Shaping a nanobody against the Arabidopsis F-box protein At1g48060

The surface our nanobody covers on At1g48060, an F-box protein from Arabidopsis thaliana, is made of strands rich in phenylalanine, a helical stretch, and loops carrying many arginines and lysines. Every structure and outcome we look at is a computed prediction, and none comes from a laboratory measurement.

Here is the target: MKPQEEEEKNENMARKRSKSSSSLSIPLDIATDIFLRLPAKSVVRFSCVAKHWSSITTAPYFTNSFETRPNLLFFFKEADRFFVVTVPKPNRRPNESVSHTSSQILDSYQTPYPKHSCFTIKTESVHGLICFQRGTKPIVWNPTMRKFKPLRKPDKSWESLTVFLGYDPLERTHKVVAMPCDKASDECRILTLGSADQESWRTVKTNYKHHPSRGNRKNNYGPCRCINGVLYYLAEIDRHRLIGKFAFLGHSNVKNSLPMWVLEGEKKGEWSTYNFLPLSHYDRRLEFHFKLIGITNDGELIYVPNTVFKTFEVIYIDPIRKTFSLVKYEGVADKGFRQRNGLGEDKPLRGIQYSPNHVETLLSL

And here is the starting nanobody: DVQLVESGGGLVQPGGSLRLSCVASGFIFDSYSMGWVRQAPGKGLEWVSDISYSGDTGYADSVKGRFAISRDNAKNTLYLQMNRLKPEDTAVYYCAAEIEITWDNEYEFDYAGQGTQVTVSS

Predicted structure:
Amino acid sequence: MKPQEEEEKNENMARKRSKSSSSLSIPLDIATDIFLRLPAKSVVRFSCVAKHWSSITTAPYFTNSFETRPNLLFFFKEADRFFVVTVPKPNRRPNESVSHTSSQILDSYQTPYPKHSCFTIKTESVHGLICFQRGTKPIVWNPTMRKFKPLRKPDKSWESLTVFLGYDPLERTHKVVAMPCDKASDECRILTLGSADQESWRTVKTNYKHHPSRGNRKNNYGPCRCINGVLYYLAEIDRHRLIGKFAFLGHSNVKNSLPMWVLEGEKKGEWSTYNFLPLSHYDRRLEFHFKLIGITNDGELIYVPNTVFKTFEVIYIDPIRKTFSLVKYEGVADKGFRQRNGLGEDKPLRGIQYSPNHVETLLSL
Amino acid sequence: DVQLVESGGGLVQPGGSLRLSCVASGFIFDSYSMGWVRQAPGKGLEWVSDISYSGDTGYADSVKGRFAISRDNAKNTLYLQMNRLKPEDTAVYYCAAEIEITWDNEYEFDYAGQGTQVTVSS
Repeated sequence: MKPQEEEEKNENMARKRSKSSSSLSIPLDIATDIFLRLPAKSVVRFSCVAKHWSSITTAPYFTNSFETRPNLLFFFKEADRFFVVTVPKPNRRPNESVSHTSSQILDSYQTPYPKHSCFTIKTESVHGLICFQRGTKPIVWNPTMRKFKPLRKPDKSWESLTVFLGYDPLERTHKVVAMPCDKASDECRILTLGSADQESWRTVKTNYKHHPSRGNRKNNYGPCRCINGVLYYLAEIDRHRLIGKFAFLGHSNVKNSLPMWVLEGEKKGEWSTYNFLPLSHYDRRLEFHFKLIGITNDGELIYVPNTVFKTFEVIYIDPIRKTFSLVKYEGVADKGFRQRNGLGEDKPLRGIQYSPNHVETLLSL
Repeated sequence: DVQLVESGGGLVQPGGSLRLSCVASGFIFDSYSMGWVRQAPGKGLEWVSDISYSGDTGYADSVKGRFAISRDNAKNTLYLQMNRLKPEDTAVYYCAAEIEITWDNEYEFDYAGQGTQVTVSS
């Protein structure tokens, strides 16, 4: 039985139980177990059916226990609309060093885009959330729940800033970190999402004055990672790139290798350097049409097209096993998708933003 | 050194035709998506047409049906056949590699040429 069929069957069973009698109740533990196995969109739908079901799926125990597999999220703007698509990450390597496969999208939707174009810089997806900046105003997005939450400006006097998103596994909370980026500072602002009392910015001193490095077009993700509650990022101090501990993918002038620095273990200051083959090693024709956007939790390099014409293809490279996998995702950028979404058939899709390692979360913003 | 050299522009009457060429050097041409952007006097950049490394084409609505983009990978050359030209097609036409239009509608390219002038007037 496919997951879609199981999902639909479970939805129907839940609706039948709700309709059959108000005097009959499903034991809380059983209902919770059923809901925890459903896709996020099914859980949201069931929470709209009955108040009892909504109380189960919105409870902290449930939202903290709900997990899905990581996938690739991408989104783009066309005219006044915001398009969001989720595709599955391949779970297993083929036995071959090179493979070409096809896959179907998991989900897609569109929503009205805010009247003013404002989403220029984003964080990577961290436990199902993404944070954007509209100038100096951070905006948190839950793609699963399709909700945006604007936050107060971290500091009214800052003319520019960089936002980071982290997750504290002990508190099970997201934290938004803001730093000024136009001049060095020894202060940052931190806001904890989902606090029952209030969500306000607090000031935290750093060890010395710095400012984070800015991203560029080819690096849609500033080198920033959250690992076990520790935020790692690149910064600039006196013309040297120092501060913090980070794992990042280098873009290098080295013709035959792609360097990656990895933090080893929990000991301070232990870094290893790995050199990986460039995309041209596997297929010369693809070298400059695809860009490296990140690495999966399984250690795979992810390359995406700069511009999407009629096909949507993603390249996954396992740098350890030296394998190359190209996946063509059906239901994206093709004639059917364009017609269903009112997109031009002869206009390439552009300005696409990607978020690897995205998981679904039911967190209420 | 990477170079993109456009040619084929000039003065033409409304309804006329021109064929632009762009000769590329210093990079692996057949690995790049190539295209044309234009800039009318006093205006910003406007995307005209693209052709992917695999031959897929795209056109702006303003030129669809009148312009045809093509490439000859053996000659490292990009072409734009422009038919039924209108005065509003008057612009400097730039050859570019890997045209990207960012989230806030700014143009970025891996490489771009110096441009060739096309003037459509009677």

Numbering runs sequentially along each chain, without an antibody scheme. At the outset, the binder's first recognition loop, CDR1, meets target Arg284, Arg285, Phe288 and His289. CDR2 lies against target His289 and Phe309, while CDR3 reaches from target Arg350 to the strands around Phe75.

1. We begin in CDR3 with p.Asp104Ser, which gives a slightly poorer predicted binder. The aspartate rests against target Thr120. Serine is shorter and uncharged, but this variant cannot be placed reliably on the target, so the cause is uncertain. We keep the starting design.

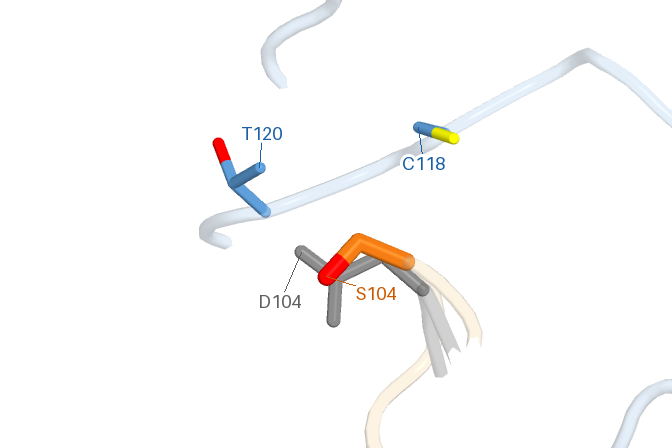
Binder p.Asp104Ser is shown with target Cys118 and Thr120, with the old side chain gray, the new one orange and target residues blue. Dashes in these pictures mark polar contacts in a single prediction; the text counts only contacts that most of the models share.

2. Next is p.Tyr32Phe in CDR1, and predicted binding is about the same. Either ring lies against target Phe288, suggesting that the hydroxyl is dispensable. CDR1 gains hydrogen bonds nearby, while CDR2 and CDR3 lose some contacts. The replacement is not carried forward.

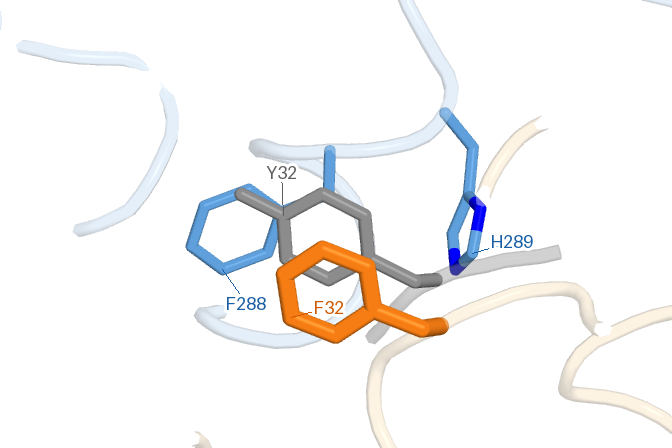
Binder p.Tyr32Phe appears with target Phe288 and His289.

3. With p.Tyr107Trp in CDR3, we get a better predicted binder. The tyrosine has no consistent partner, whereas tryptophan settles against target Arg350. A broad, electron-rich ring suits arginine's flat, positive end, which plausibly explains the gain. This becomes the best design so far.

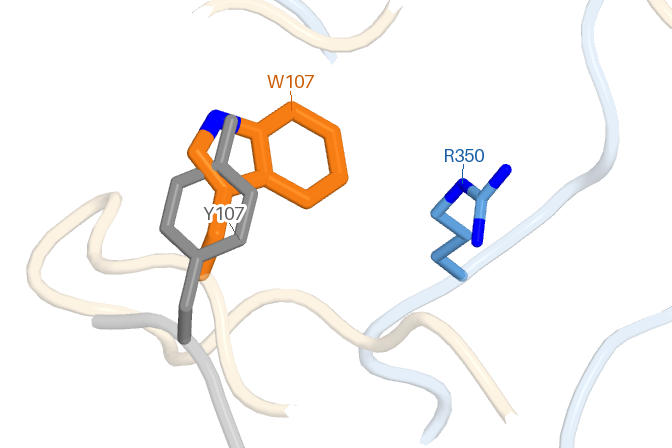
Binder p.Tyr107Trp is drawn with target Arg350.

4. Pairing p.Ile28Thr in CDR1 with p.Thr102Val in CDR3 makes a far poorer predicted binder. Beforehand, binder Ile28 only grazes target Arg284, and binder Thr102 has no lasting contact. Afterward, the binder's placement is uncertain. Such sparse contacts do not explain the drop, and we keep neither change.

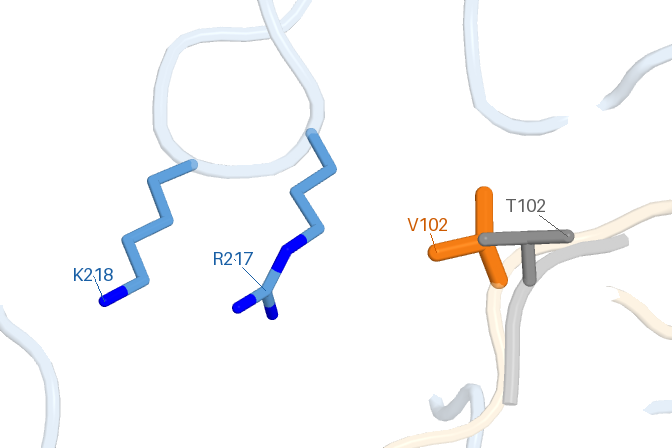
Binder p.Thr102Val is shown with target Arg217 and Lys218.

5. The variant combining p.Tyr53Thr in CDR2 with p.Trp103Leu in CDR3 is a far poorer predicted binder. In the best design so far, the tyrosine leans on target Leu286 and His289. The tryptophan nestles among target Phe75, Phe76, Phe82, Phe119 and their neighbors. The smaller side chains probably cannot cover those surfaces, and no dependable arrangement emerges. We set both aside.

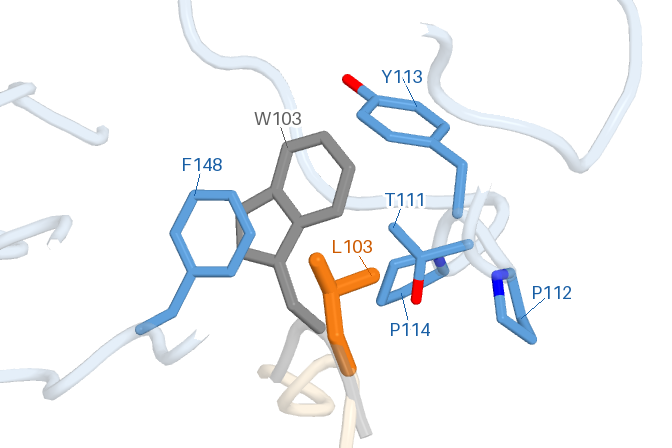
Binder p.Trp103Leu is shown with target Thr111, Pro112, Tyr113, Pro114 and Phe148, with the old binder laid onto the new pose.

6. Now p.Tyr53Ala accompanies p.Trp103Leu, and again we have a far poorer predicted binder, which we discard. The same rings are taken from target His289 and the phenylalanine cluster, and no new contacts can be trusted. The shared leucine is a natural suspect, but both variants also remove binder Tyr53, so we cannot divide the blame.

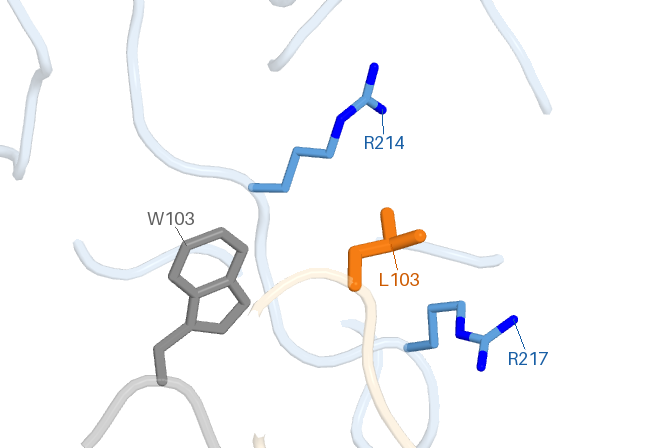
Binder p.Trp103Leu appears with target Arg214 and Arg217, with the old binder superimposed on the new pose.

7. Combining p.Ile28Thr with p.Glu98Gln, early in CDR3, yields a better predicted binder. Binder position 28 gives up its faint touch on target Arg284. Position 98 trades a hydrogen bond with target Asn306 for one with the backbone of target Phe288, and binder Glu100 gains one with target Thr307. Glutamine can donate hydrogen bonds as well as accept them, which may help, though neither replacement is tested alone. Both enter the best design so far. Since Thr28 is tolerated here, suspicion in variant 4 shifts toward Val102.

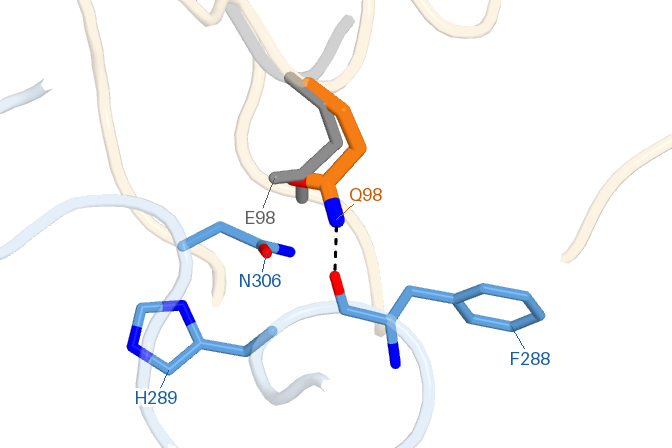
Binder p.Glu98Gln is drawn with target Phe288, His289 and Asn306.

8. Together, p.Ser52Val, p.Tyr59Asp and p.Glu100His produce a far poorer predicted binder. Before the change, the CDR2 serine sits against target Phe309, the tyrosine beyond that loop pairs backbones with target Asp346, and the CDR3 glutamate hydrogen-bonds to target Thr307. Crowding by valine or loss of a polar contact could matter, but without a reliable placement we cannot tell. All three are dropped.

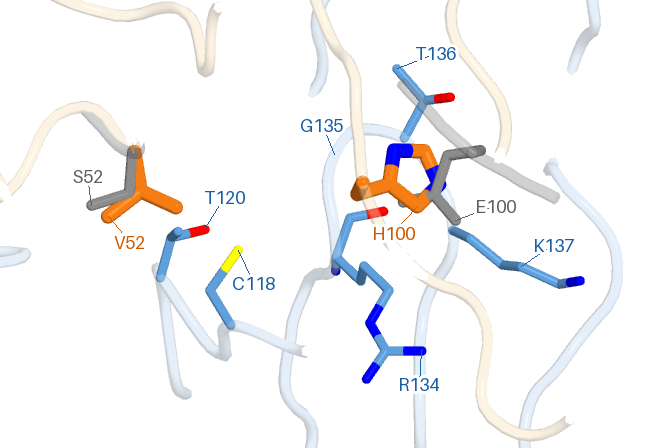
Binder p.Glu100His and p.Ser52Val are shown with target Cys118, Thr120 and Arg134 through Lys137, with the old binder overlaid on the new pose.

9. Take p.Ser54Tyr in CDR2 with p.Asp104Glu and p.Asn105Gly in CDR3: the result is a slightly better predicted binder. Tyrosine brushes target His289 and Phe309, where serine has no regular partner. Binder position 104 exchanges a salt bridge with target Arg217 for a light touch on target Thr120, and position 105 loses its marginal contact with target Lys77. These contacts offer no clear explanation, though glycine might let the loop bend more easily. We carry all three forward.

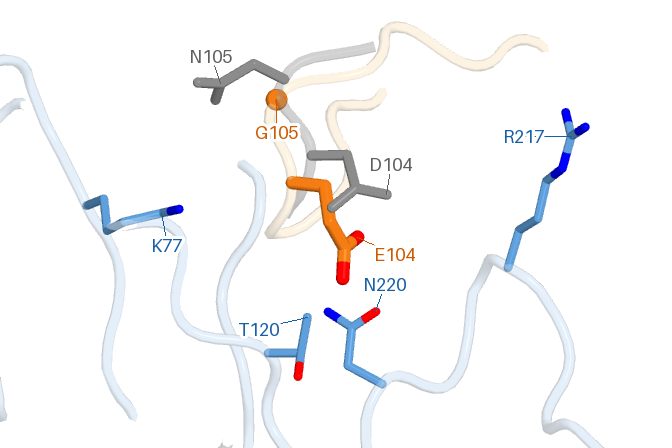
Binder p.Asp104Glu and p.Asn105Gly appear with target Lys77, Thr120, Arg217 and Asn220.

10. Applying p.Tyr54Ser with p.Glu100Gln leaves predicted binding essentially level. The tyrosine's light contacts disappear. Glutamine, like glutamate, touches target Asn306 and hydrogen-bonds to target Thr307, although backbone bonds around that threonine are lost. Neither the ring nor the charge seems essential. The best design so far is unchanged.

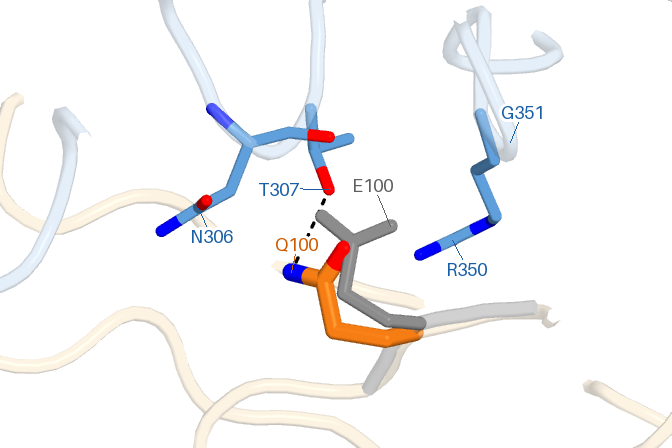
Binder p.Glu100Gln is shown with target Asn306, Thr307, Arg350 and Gly351.

11. One replacement in each loop, p.Asp30Ser, p.Tyr54Arg and p.Glu108Thr, gives a comparable predicted binder. Arginine swaps the tyrosine's glancing contacts for a hydrogen bond to target Thr311 and a salt bridge with target Glu313. However, binder position 30 loses its salt bridge with target Arg284, and position 108, which skimmed target Arg217 and Lys218, now skims only the arginine. Gains and losses may cancel, and we adopt none of these changes.

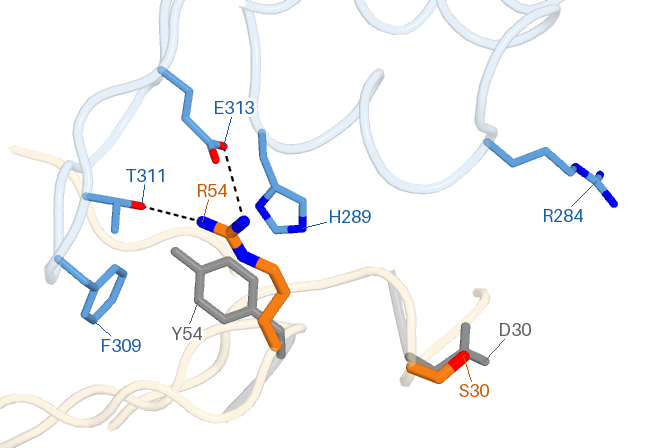
Binder p.Tyr54Arg and p.Asp30Ser are drawn with target Arg284, His289, Phe309, Thr311 and Glu313.

12. With p.Tyr59Gln and p.Trp103Glu, the nanobody is a poorer predicted binder. Glutamine preserves the backbone pairing with target Asp346. Glutamate, though, leaves the tryptophan's place among the phenylalanines for target Cys118 and Thr120. A charged group suits that oily cluster badly, making it the likelier cause, although the replacements are not separated. Neither is kept.

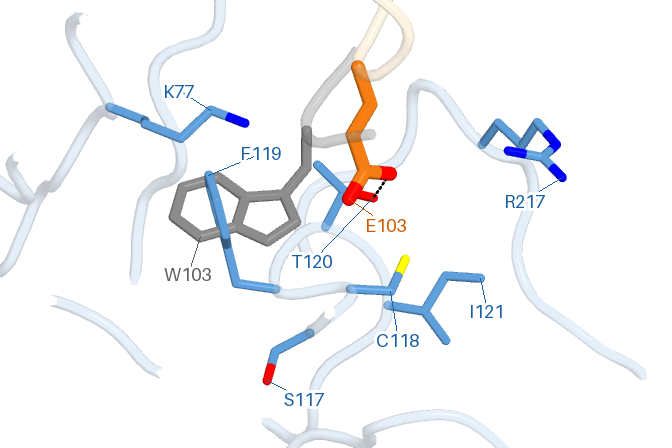
Binder p.Trp103Glu appears with target Lys77, Ser117 through Ile121, and Arg217.

13. Putting p.Tyr54Arg with p.Glu108Gln makes a better predicted binder. Arginine again replaces weak ring contacts with bonds to target Thr311 and Glu313. Glutamine rests against target Arg217, which glutamate hardly reaches. Compared with variant 11, binder Asp30 remains and position 108 differs, so we cannot credit the arginine alone. This is now the best design so far.

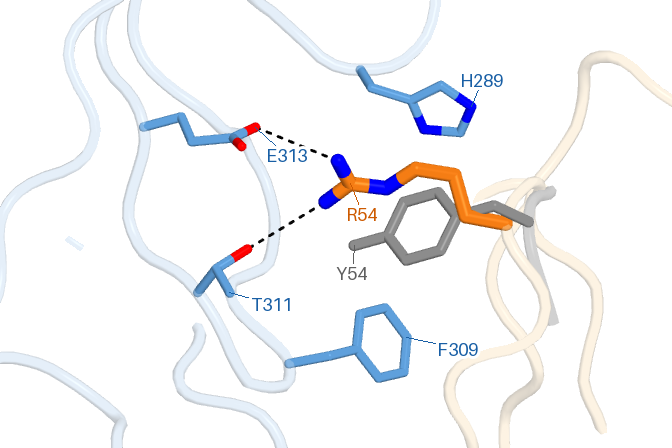
Binder p.Tyr54Arg is shown with target His289, Phe309, Thr311 and Glu313.

14. The replacement p.Gln98His makes little difference to predicted binding. Histidine touches and hydrogen-bonds to target Asn306, in place of glutamine's bond to the backbone of target Phe288. One polar contact apparently substitutes for another, and we retain glutamine.

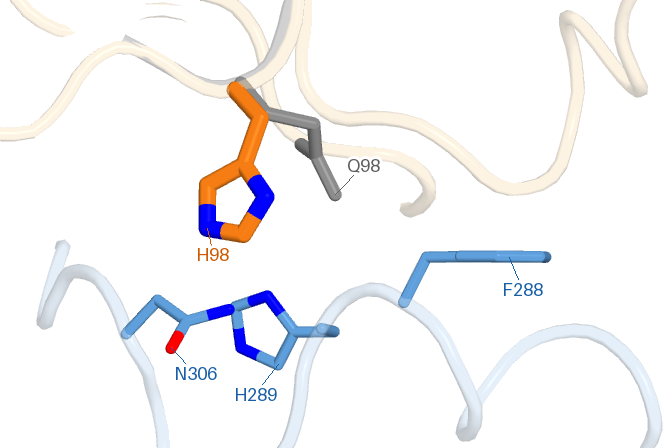
Binder p.Gln98His is drawn with target Phe288, His289 and Asn306.

15. In CDR3, p.Glu106Gln with p.Gln108Thr gives a similar predicted binder. Position 108 lets go of target Arg217, while position 106, previously without a stable partner, hydrogen-bonds to it. That handover may explain the even result. Neither replacement is retained.

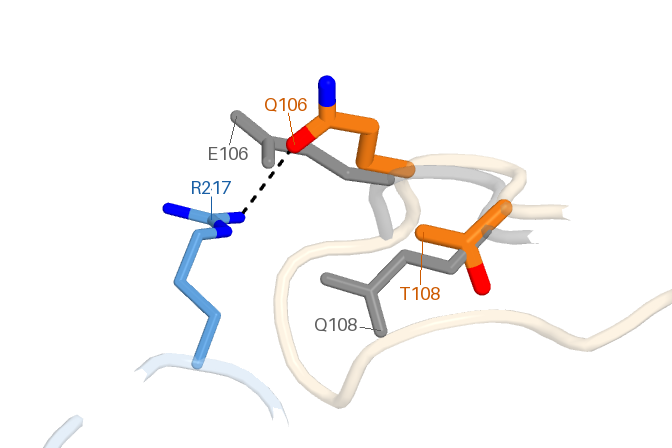
Binder p.Glu106Gln and p.Gln108Thr appear with target Arg217.

The overall best is variant 13, carrying p.Ile28Thr, p.Ser54Arg, p.Glu98Gln, p.Asp104Glu, p.Asn105Gly, p.Tyr107Trp and p.Glu108Gln. It is a far better predicted binder than the starting design, and its interface is modelled with moderate confidence.

Here is its sequence: DVQLVESGGGLVQPGGSLRLSCVASGFTFDSYSMGWVRQAPGKGLEWVSDISYRGDTGYADSVKGRFAISRDNAKNTLYLQMNRLKPEDTAVYYCAAQIEITWEGEWQFDYAGQGTQVTVSS

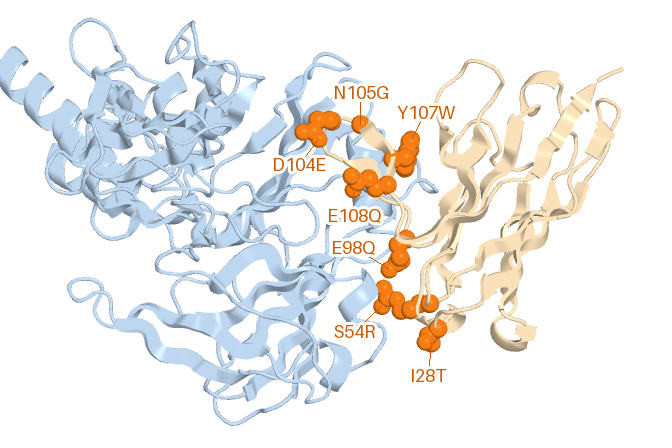
The whole final complex shows the target in pale blue and the binder in pale orange, with side chains that differ from the start as orange spheres.

So what does this target want? The predictions favor large aromatic side chains in CDR3: Trp103 in the target's phenylalanine cluster, and Trp107 against target Arg350, the only gain traced to a single replacement. Binder Tyr32 and Tyr53 cover target Phe288 and His289, and phenylalanine serves equally at 32.

Around those rings, the favored design matches charges, pairing binder Asp30, Arg54, Asp50, Lys64 and Asp110 with target Arg284, Glu313, Arg350, Asp346 and Lys218, respectively, though the last three pairs are never varied. Polar positions allow some choice: glutamine or histidine at binder 98, glutamate or glutamine at 100, and a glutamine reaching target Arg217 from 106 or 108.

The predictions argue against leucine or glutamate at binder 103, shrinking Tyr53, valine at 102, and the combination of Val52, Asp59 and His100, remembering that each is seen only alongside other changes. More mildly, they favor an acidic side chain over serine at binder 104.